# Substitutions in a minibinder against an HTH arsR-type domain-containing protein

The target was a bacterial HTH arsR-type domain-containing protein.

Target sequence: MSKQDVCQISCVHEEKVSRIKETLFTHNTLDVAKIFKALADDTRIKIAYILALEEELCVCDIAAIIDASTATTSHHLRLLRKMGLTKYRKEGKQVYYSLDDDHVKDLIKIAFEHQQEINNRLAEEVVKS

Starting binder sequence: GNAIIRIIDYIISALRIFARDGASRRQVAEVFEDILSSPKVRRFFERALEQGDDDMSDEELDEVEEEIDDIVFGYMFN

Folding the sequences together gives this model.
Amino acid sequence: MSKQDVCQISCVHEEKVSRIKETLFTHNTLDVAKIFKALADDTRIKIAYILALEEELCVCDIAAIIDASTATTSHHLRLLRKMGLTKYRKEGKQVYYSLDDDHVKDLIKIAFEHQQEINNRLAEEVVKS
Amino acid sequence: GNAIIRIIDYIISALRIFARDGASRRQVAEVFEDILSSPKVRRFFERALEQGDDDMSDEELDEVEEEIDDIVFGYMFN
Repeated sequence: MSKQDVCQISCVHEEKVSRIKETLFTHNTLDVAKIFKALADDTRIKIAYILALEEELCVCDIAAIIDASTATTSHHLRLLRKMGLTKYRKEGKQVYYSLDDDHVKDLIKIAFEHQQEINNRLAEEVVKS
Repeated sequence: GNAIIRIIDYIISALRIFARDGASRRQVAEVFEDILSSPKVRRFFERALEQGDDDMSDEELDEVEEEIDDIVFGYMFN
């Protein structure tokens, strides 16, 4: 069973690996990956961001802000909703969207903050050079 | 009236989004065929063409639009 070019070694941290595996496998990591796939789009990130800034916006205002049709905007909002990232309410003829909860809002804000940190470091390097 | 145009526009917008997500022309055609083959989408067009579309509620149209989105999202995420 052993191969000439492969050592069989006892991993000294086998109990740690077992505990980590058990924790990992309590999650549906495929579903988590789909959340990030839903956010891996320039238009959808713009929508998520403006909804992080404003508690809620009607679909027409979102469309105007991102310079897209209401159909295109509705497609993206519904995709985000199906992934649990947005929710809506109706008020008369208007549909208002918001981020699903504070966890989603924090996720979006953290991503933008981290990217800004990277940009700031790069800009400082250019100025100093 | 406006319901047929709204749903046609919705389909075109969905196909455009799918294409921008990196779908090939063949994949776009497959999604389009699946949308047109959907019983819910077919019933919408049959009803609208036979009986008129002026009395269709926003809720009825939302259901058709959601079916279109479910089909497209199936291709995008599976």

All structures and effects on binding described here were computed, and none was measured.

## The C-terminal end of helix 4 and the central contacts

The first mutant combined I17V, M76I and F77Y, and its predicted affinity was lower than the starting design's. On binder helix 1, Val17 still lay against target His75 and His76. On helix 4, Ile76 let go of target Leu79, while Tyr77 gained a hydrogen bond to the backbone of target Ala38 but lost Leu79 and Met83. The polar contact probably did not repay the lost hydrophobic packing.

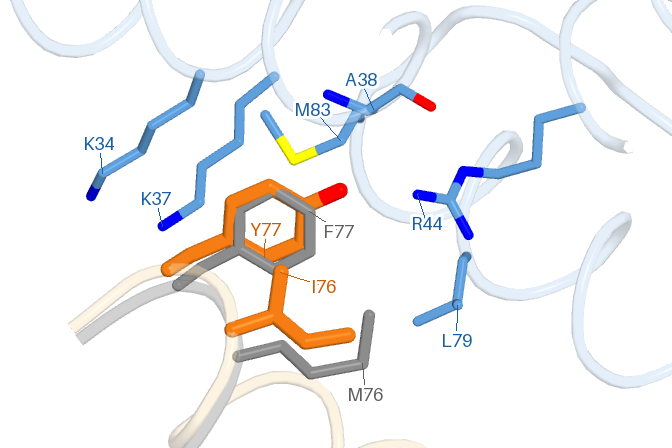
F77Y and M76I are shown with old side chains gray, new ones orange and target residues, including Lys37, Ala38, Leu79 and Met83, blue. Throughout, dashed lines are the polar contacts of just the one model drawn; a bond that most other predictions lack is treated as absent in the text.

With A14Q, E65Y and F77D, computed binding went down sharply, and the binder could not be placed reliably. Originally, Ala14 had touched target His75, Glu65 had paired with target Arg78, and Phe77 had covered the target's Lys34, Lys37, Ala38, Leu79 and Met83. Losing the salt bridge or the ring may have mattered.

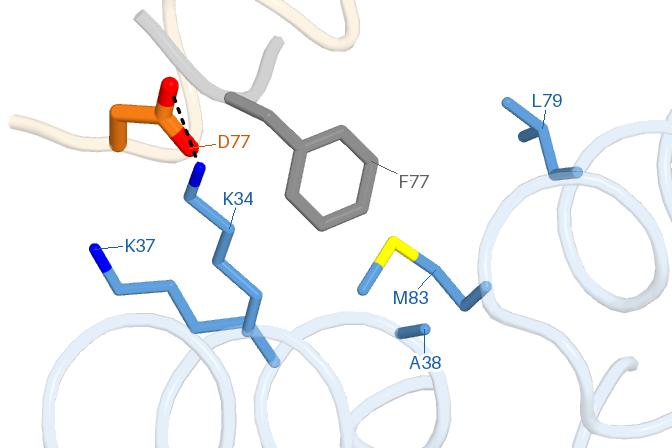
F77D is shown with target Lys34, Lys37, Ala38, Leu79 and Met83.

Y10T, A14H and D69Y gave a far lower predicted affinity and no trustworthy model of the complex. The replaced residues had all contacted target His75, and binder Tyr10 and Asp69 had also made polar contacts with target Arg78, so this central cluster was plausibly disrupted.

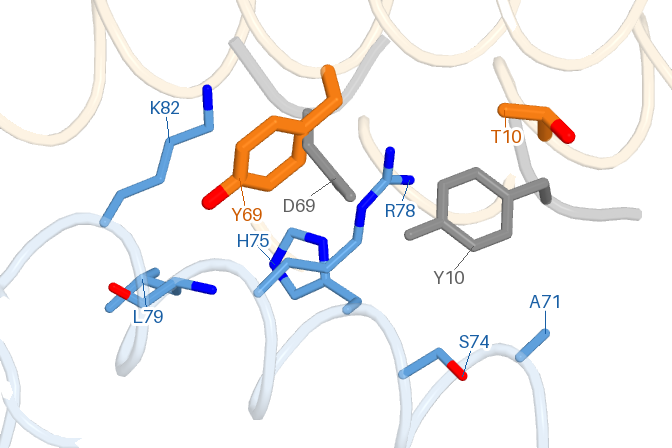
D69Y and Y10T appear beside target Ala71, His75 and Arg78.

The next mutant carried I17T, E66W and F73V, and computed binding fell steeply. Its position on the target was uncertain. The substitutions removed the acid that had paired with target Arg81 and Lys82, shrank the side chain over target Leu79, and put a polar group where Ile17 had met the target's histidines.

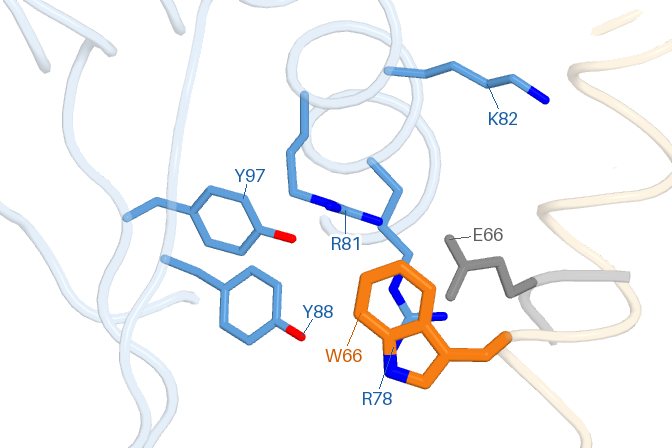
E66W is drawn with target Arg78, Arg81, Lys82 and Tyr88.

Pairing F73W with F77E made predicted affinity much lower. Both phenylalanines had rested on target Leu79. A bulkier ring and a carboxylate may have suited that nonpolar surface poorly, but no dependable structure emerged to show it. The starting design remained the running best.

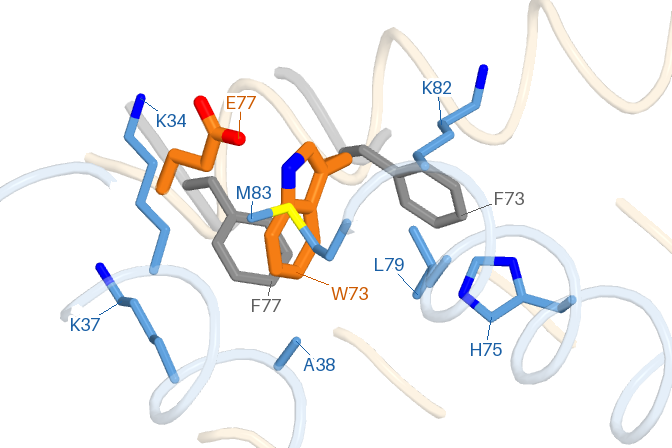
F77E and F73W are shown near target Lys37, Leu79, Lys82 and Met83.

## Along helix 4, from the target's strands to its helices

For D58F with D69S, computed binding went up by a large margin. Binder Asp58 had made no lasting contact, whereas Phe58 lay against Lys90 and Val95 on the target's strands. Binder Ser69 kept the hydrogen bond to target His75 and traded a salt bridge with target Arg78 for packing against it. Elsewhere, binder Ser13 reached target Ala71 and Thr72, and binder Val72 met His75, though helix 1 lost its backbone hydrogen bonds to that histidine.

An aromatic ring can bury both a valine and the nonpolar stem of a lysine, a plausible source of the gain, but neither substitution was tested alone. Both were carried forward in the new running best.

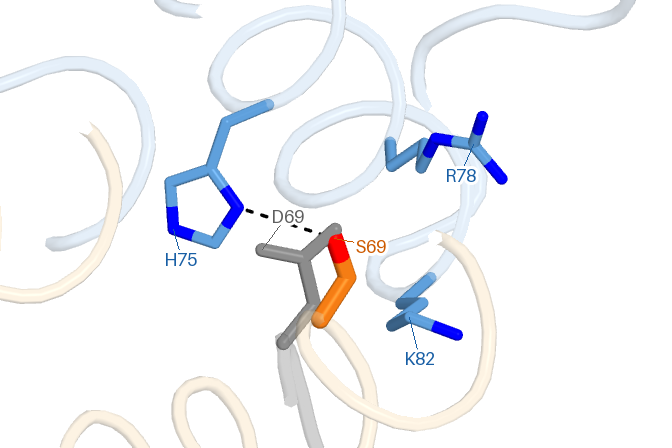
D69S is shown with target His75, Arg78 and Lys82.

Adding D62Y, F73W and F77D lowered predicted affinity. Tyr62 gave up salt bridges to target Arg78 and Lys90, instead contacting Arg78, Tyr88 and Val95 and hydrogen bonding to Tyr88. Trp73 lost target Leu79, and Asp77 paired with target Lys34 but left Lys37, Ala38 and Met83. Lost packing at the end of the helix may have outweighed the new contacts.

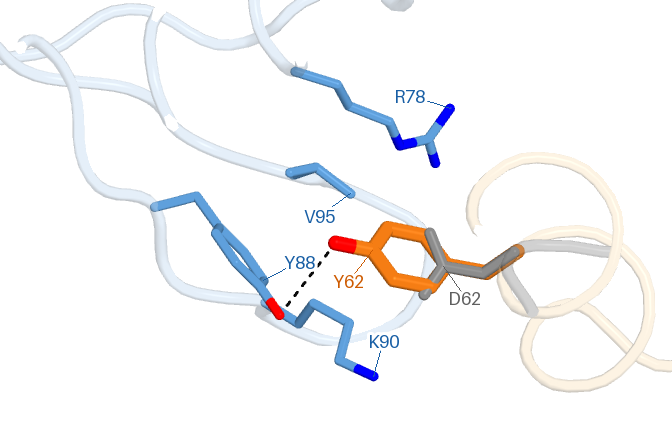
D62Y appears among target Arg78, Tyr88, Lys90 and Val95.

E66L, F73M and F77K sent computed binding far down, leaving no reliable placement. Leucine could not preserve the salt bridges from Glu66 to target Arg78, Arg81 and Lys82, and Lys77 would presumably have brought positive charge close to the target's Lys34 and Lys37.

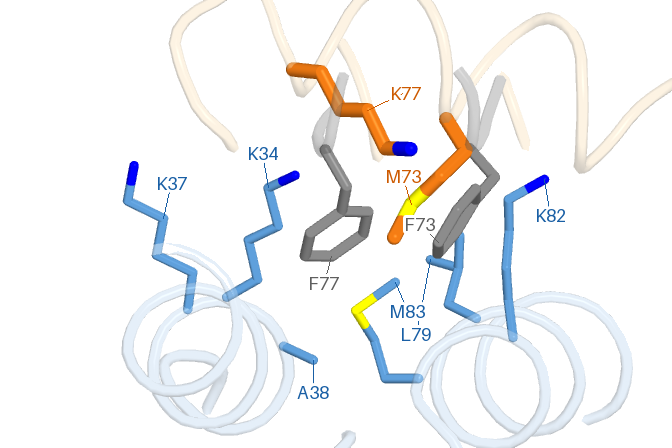
F73M and F77K are drawn with target Lys34, Lys37, Leu79 and Met83.

Predicted affinity for E66Q with F73N was far below that of the running best. Gln66 hydrogen bonded to target Arg81 but, being neutral, formed no salt bridges. Asn73 kept target Leu79 and hydrogen bonded to His75, while losing Lys82 and Met83. The amides seemed poor replacements for a charge and a broad ring.

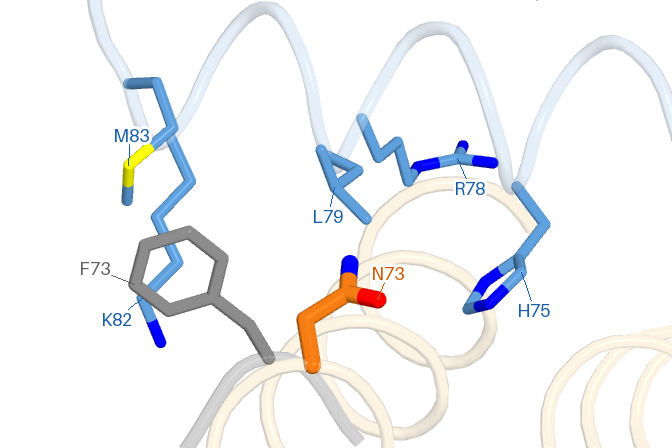
F73N is shown beside target His75, Leu79, Lys82 and Met83.

A mutant bearing D9E, S69H and M76F had lower predicted affinity. Binder position 9 only grazed target Ala71 before and after. His69 spread across target His75, Arg78, Leu79 and Lys82, its hydrogen bond moving from His75 to the Leu79 backbone. Phe76 reached target Ala38, while binder Phe77 lost that contact and its backbone hydrogen bond to target Lys34. The larger side chains may have displaced a useful neighbour.

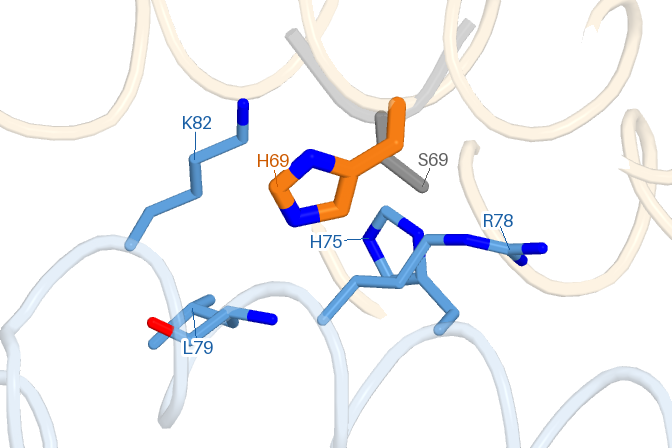
S69H appears with target His75, Arg78, Leu79 and Lys82.

## The basic patch and the surface around target His75

When D62F, E66D and V72I were introduced together, predicted affinity was higher. Phe62 exchanged its predecessor's salt bridges for packing against target Tyr88, Lys90 and Val95, plus a backbone hydrogen bond with Arg78. The shorter Asp66 retained the salt bridges to target Arg78, Arg81 and Lys82 and also pressed against Arg78. Ile72, like valine, touched target His75. Elsewhere, binder Asp21 paired with target Arg44, though close to the like-charged Asp41.

Covering the strands while keeping the acid probably helped. Tyr62 had reached the same surface, but in a mutant that also replaced Phe73 and Phe77. All three substitutions joined the running best.

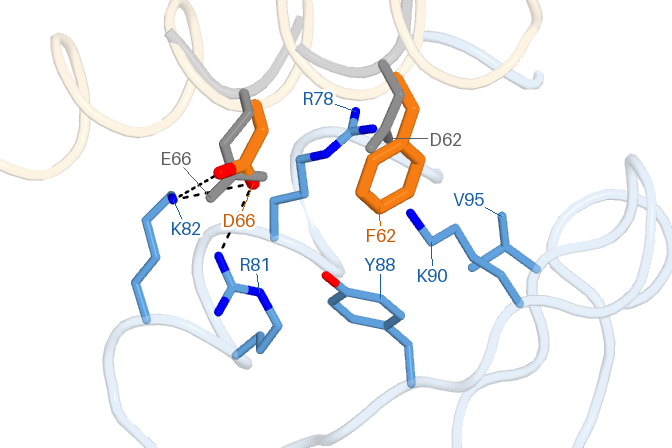
D62F and E66D are shown with target Arg78, Arg81, Lys82, Tyr88, Lys90 and Val95.

Computed binding dropped greatly with D70N and I72G. Asp70 had formed a salt bridge with target Lys82, which Asn70 merely brushed, and Gly72 had no side chain to offer target His75. Glycine also tends to destabilize helices, which may have added to the cost.

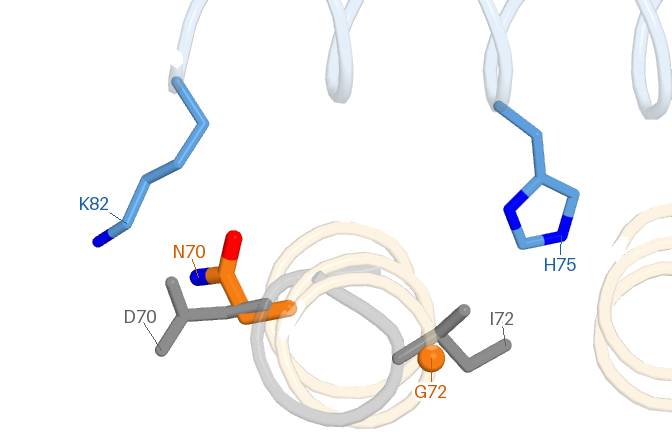
D70N and I72G are drawn beside target His75 and Lys82.

A14R, D66W and I72S left predicted affinity much lower, and the arrangement of the complex was unresolved. Binder Ala14 and Ile72 had offered nonpolar surfaces to target His75, which arginine and serine would probably mimic poorly. Trp66 meanwhile removed a negative charge from opposite the basic patch.

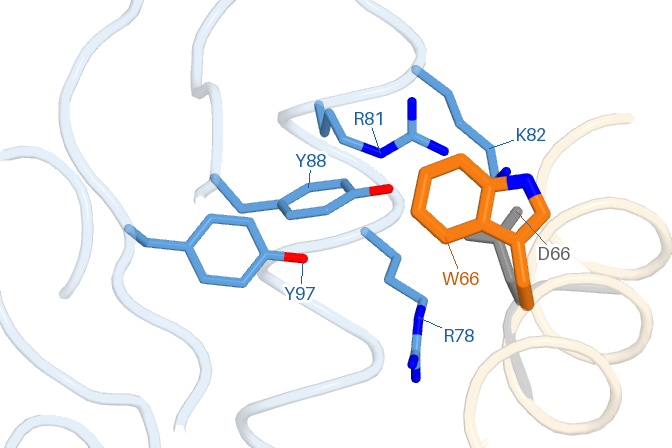
D66W, with the mutant overlaid on the earlier design's pose, is shown near target Arg78, Arg81, Lys82 and Tyr88.

Combining S13L, D66W and M76I drove computed binding down steeply. Trp66 lay against target Arg78, Arg81 and Tyr88, without the former salt bridges. Leu13 only skimmed target Ala71 and its neighbours, and Ile76 lost target Leu79. Packing at position 66 apparently could not replace charge, although the other substitutions may have shared responsibility.

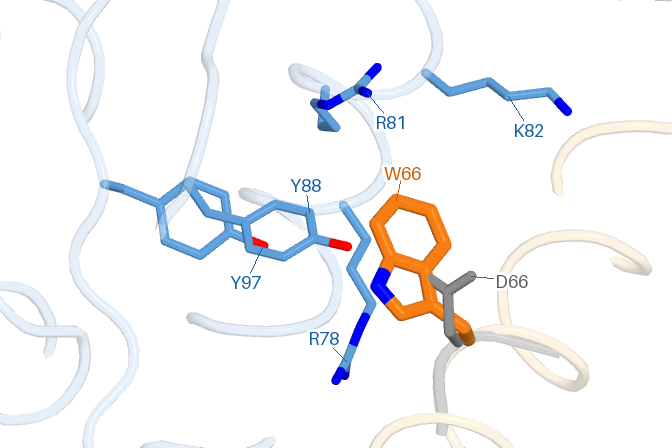
D66W appears among target Arg78, Arg81, Lys82, Tyr88 and Tyr97.

## Helix 1 and its partners on helix 4

The mutant with Y10F, A14E and E65R showed far lower predicted affinity, and no binding mode could be assigned with confidence. Phe10 lacked the hydroxyl for hydrogen bonding to target Arg78, and Arg65 reversed the charge that had paired with the same residue. Glu14 put a longer, charged group where alanine had met target His75. Any of these could have contributed.

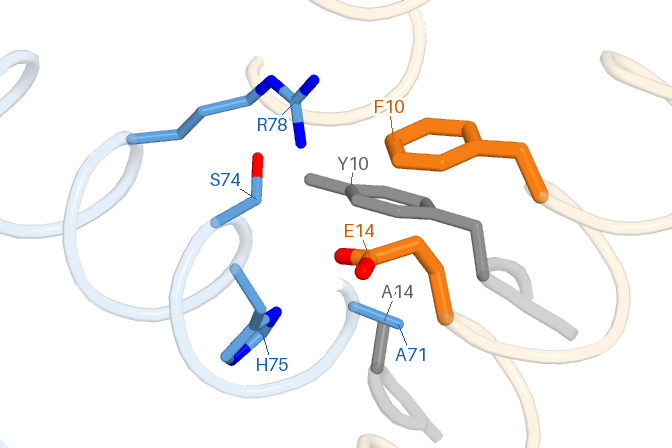
Y10F and A14E are shown with target Ala71, Ser74, His75 and Arg78.

With D21E and F73L, computed binding went down. Glu21 behaved like aspartate, pairing with target Arg44 near Asp41. Leu73 held target Leu79 and Lys82 but no longer reached Met83, making the smaller hydrophobic side chain the likelier cause.

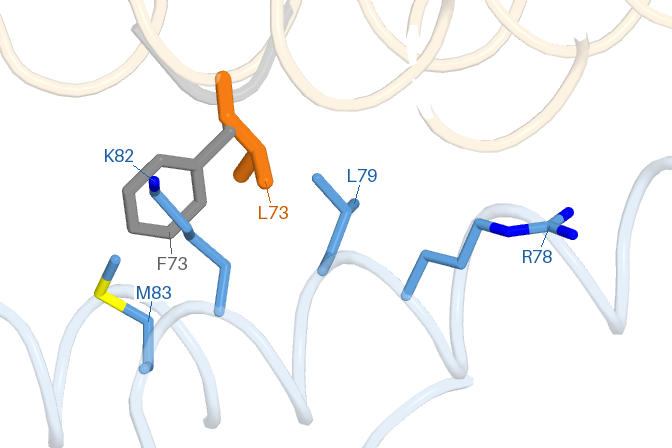
F73L is drawn with target Arg78, Leu79, Lys82 and Met83.

## The whole interface

The best design overall carried D58F, D62F, E66D, D69S and V72I, all on helix 4, and its predicted affinity was far higher than the starting design's.

Final binder sequence: GNAIIRIIDYIISALRIFARDGASRRQVAEVFEDILSSPKVRRFFERALEQGDDDMSFEELFEVEDEISDIIFGYMFN

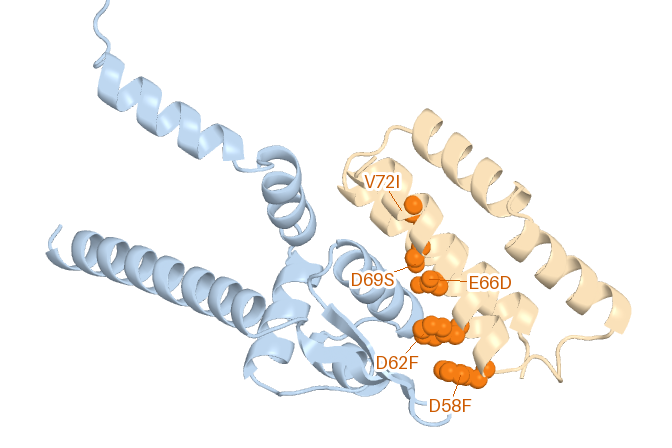
The final complex is shown with the target pale blue, the binder pale orange and side chains that differ from the start as orange spheres.

Because every mutant combined substitutions, preferences at single positions remained inferences. The predictions favored a helix 4 with aromatic ends and an acidic middle. Phenylalanines at binder positions 58 and 62 covered the target's strands around Val95, while Phe73, Met76 and Phe77 covered its helical surface around Ala38, Leu79 and Met83. Between them, acids at binder positions 65, 66 and 70 matched the target's basic patch of Arg78, Arg81 and Lys82. Around target His75, the favored binder residues were Tyr10, small Ala14 and Ser69, and nonpolar Ile17 and Ile72.

The predictions argued against neutralizing or reversing those acids, putting bulky residues at binder positions 14 or 69, shrinking position 72 to glycine or serine, and replacing Tyr10, Phe73, Met76 or Phe77, even with similar side chains. Not every salt bridge needed keeping: those at binder positions 62 and 69 were given up in mutants whose computed binding went up.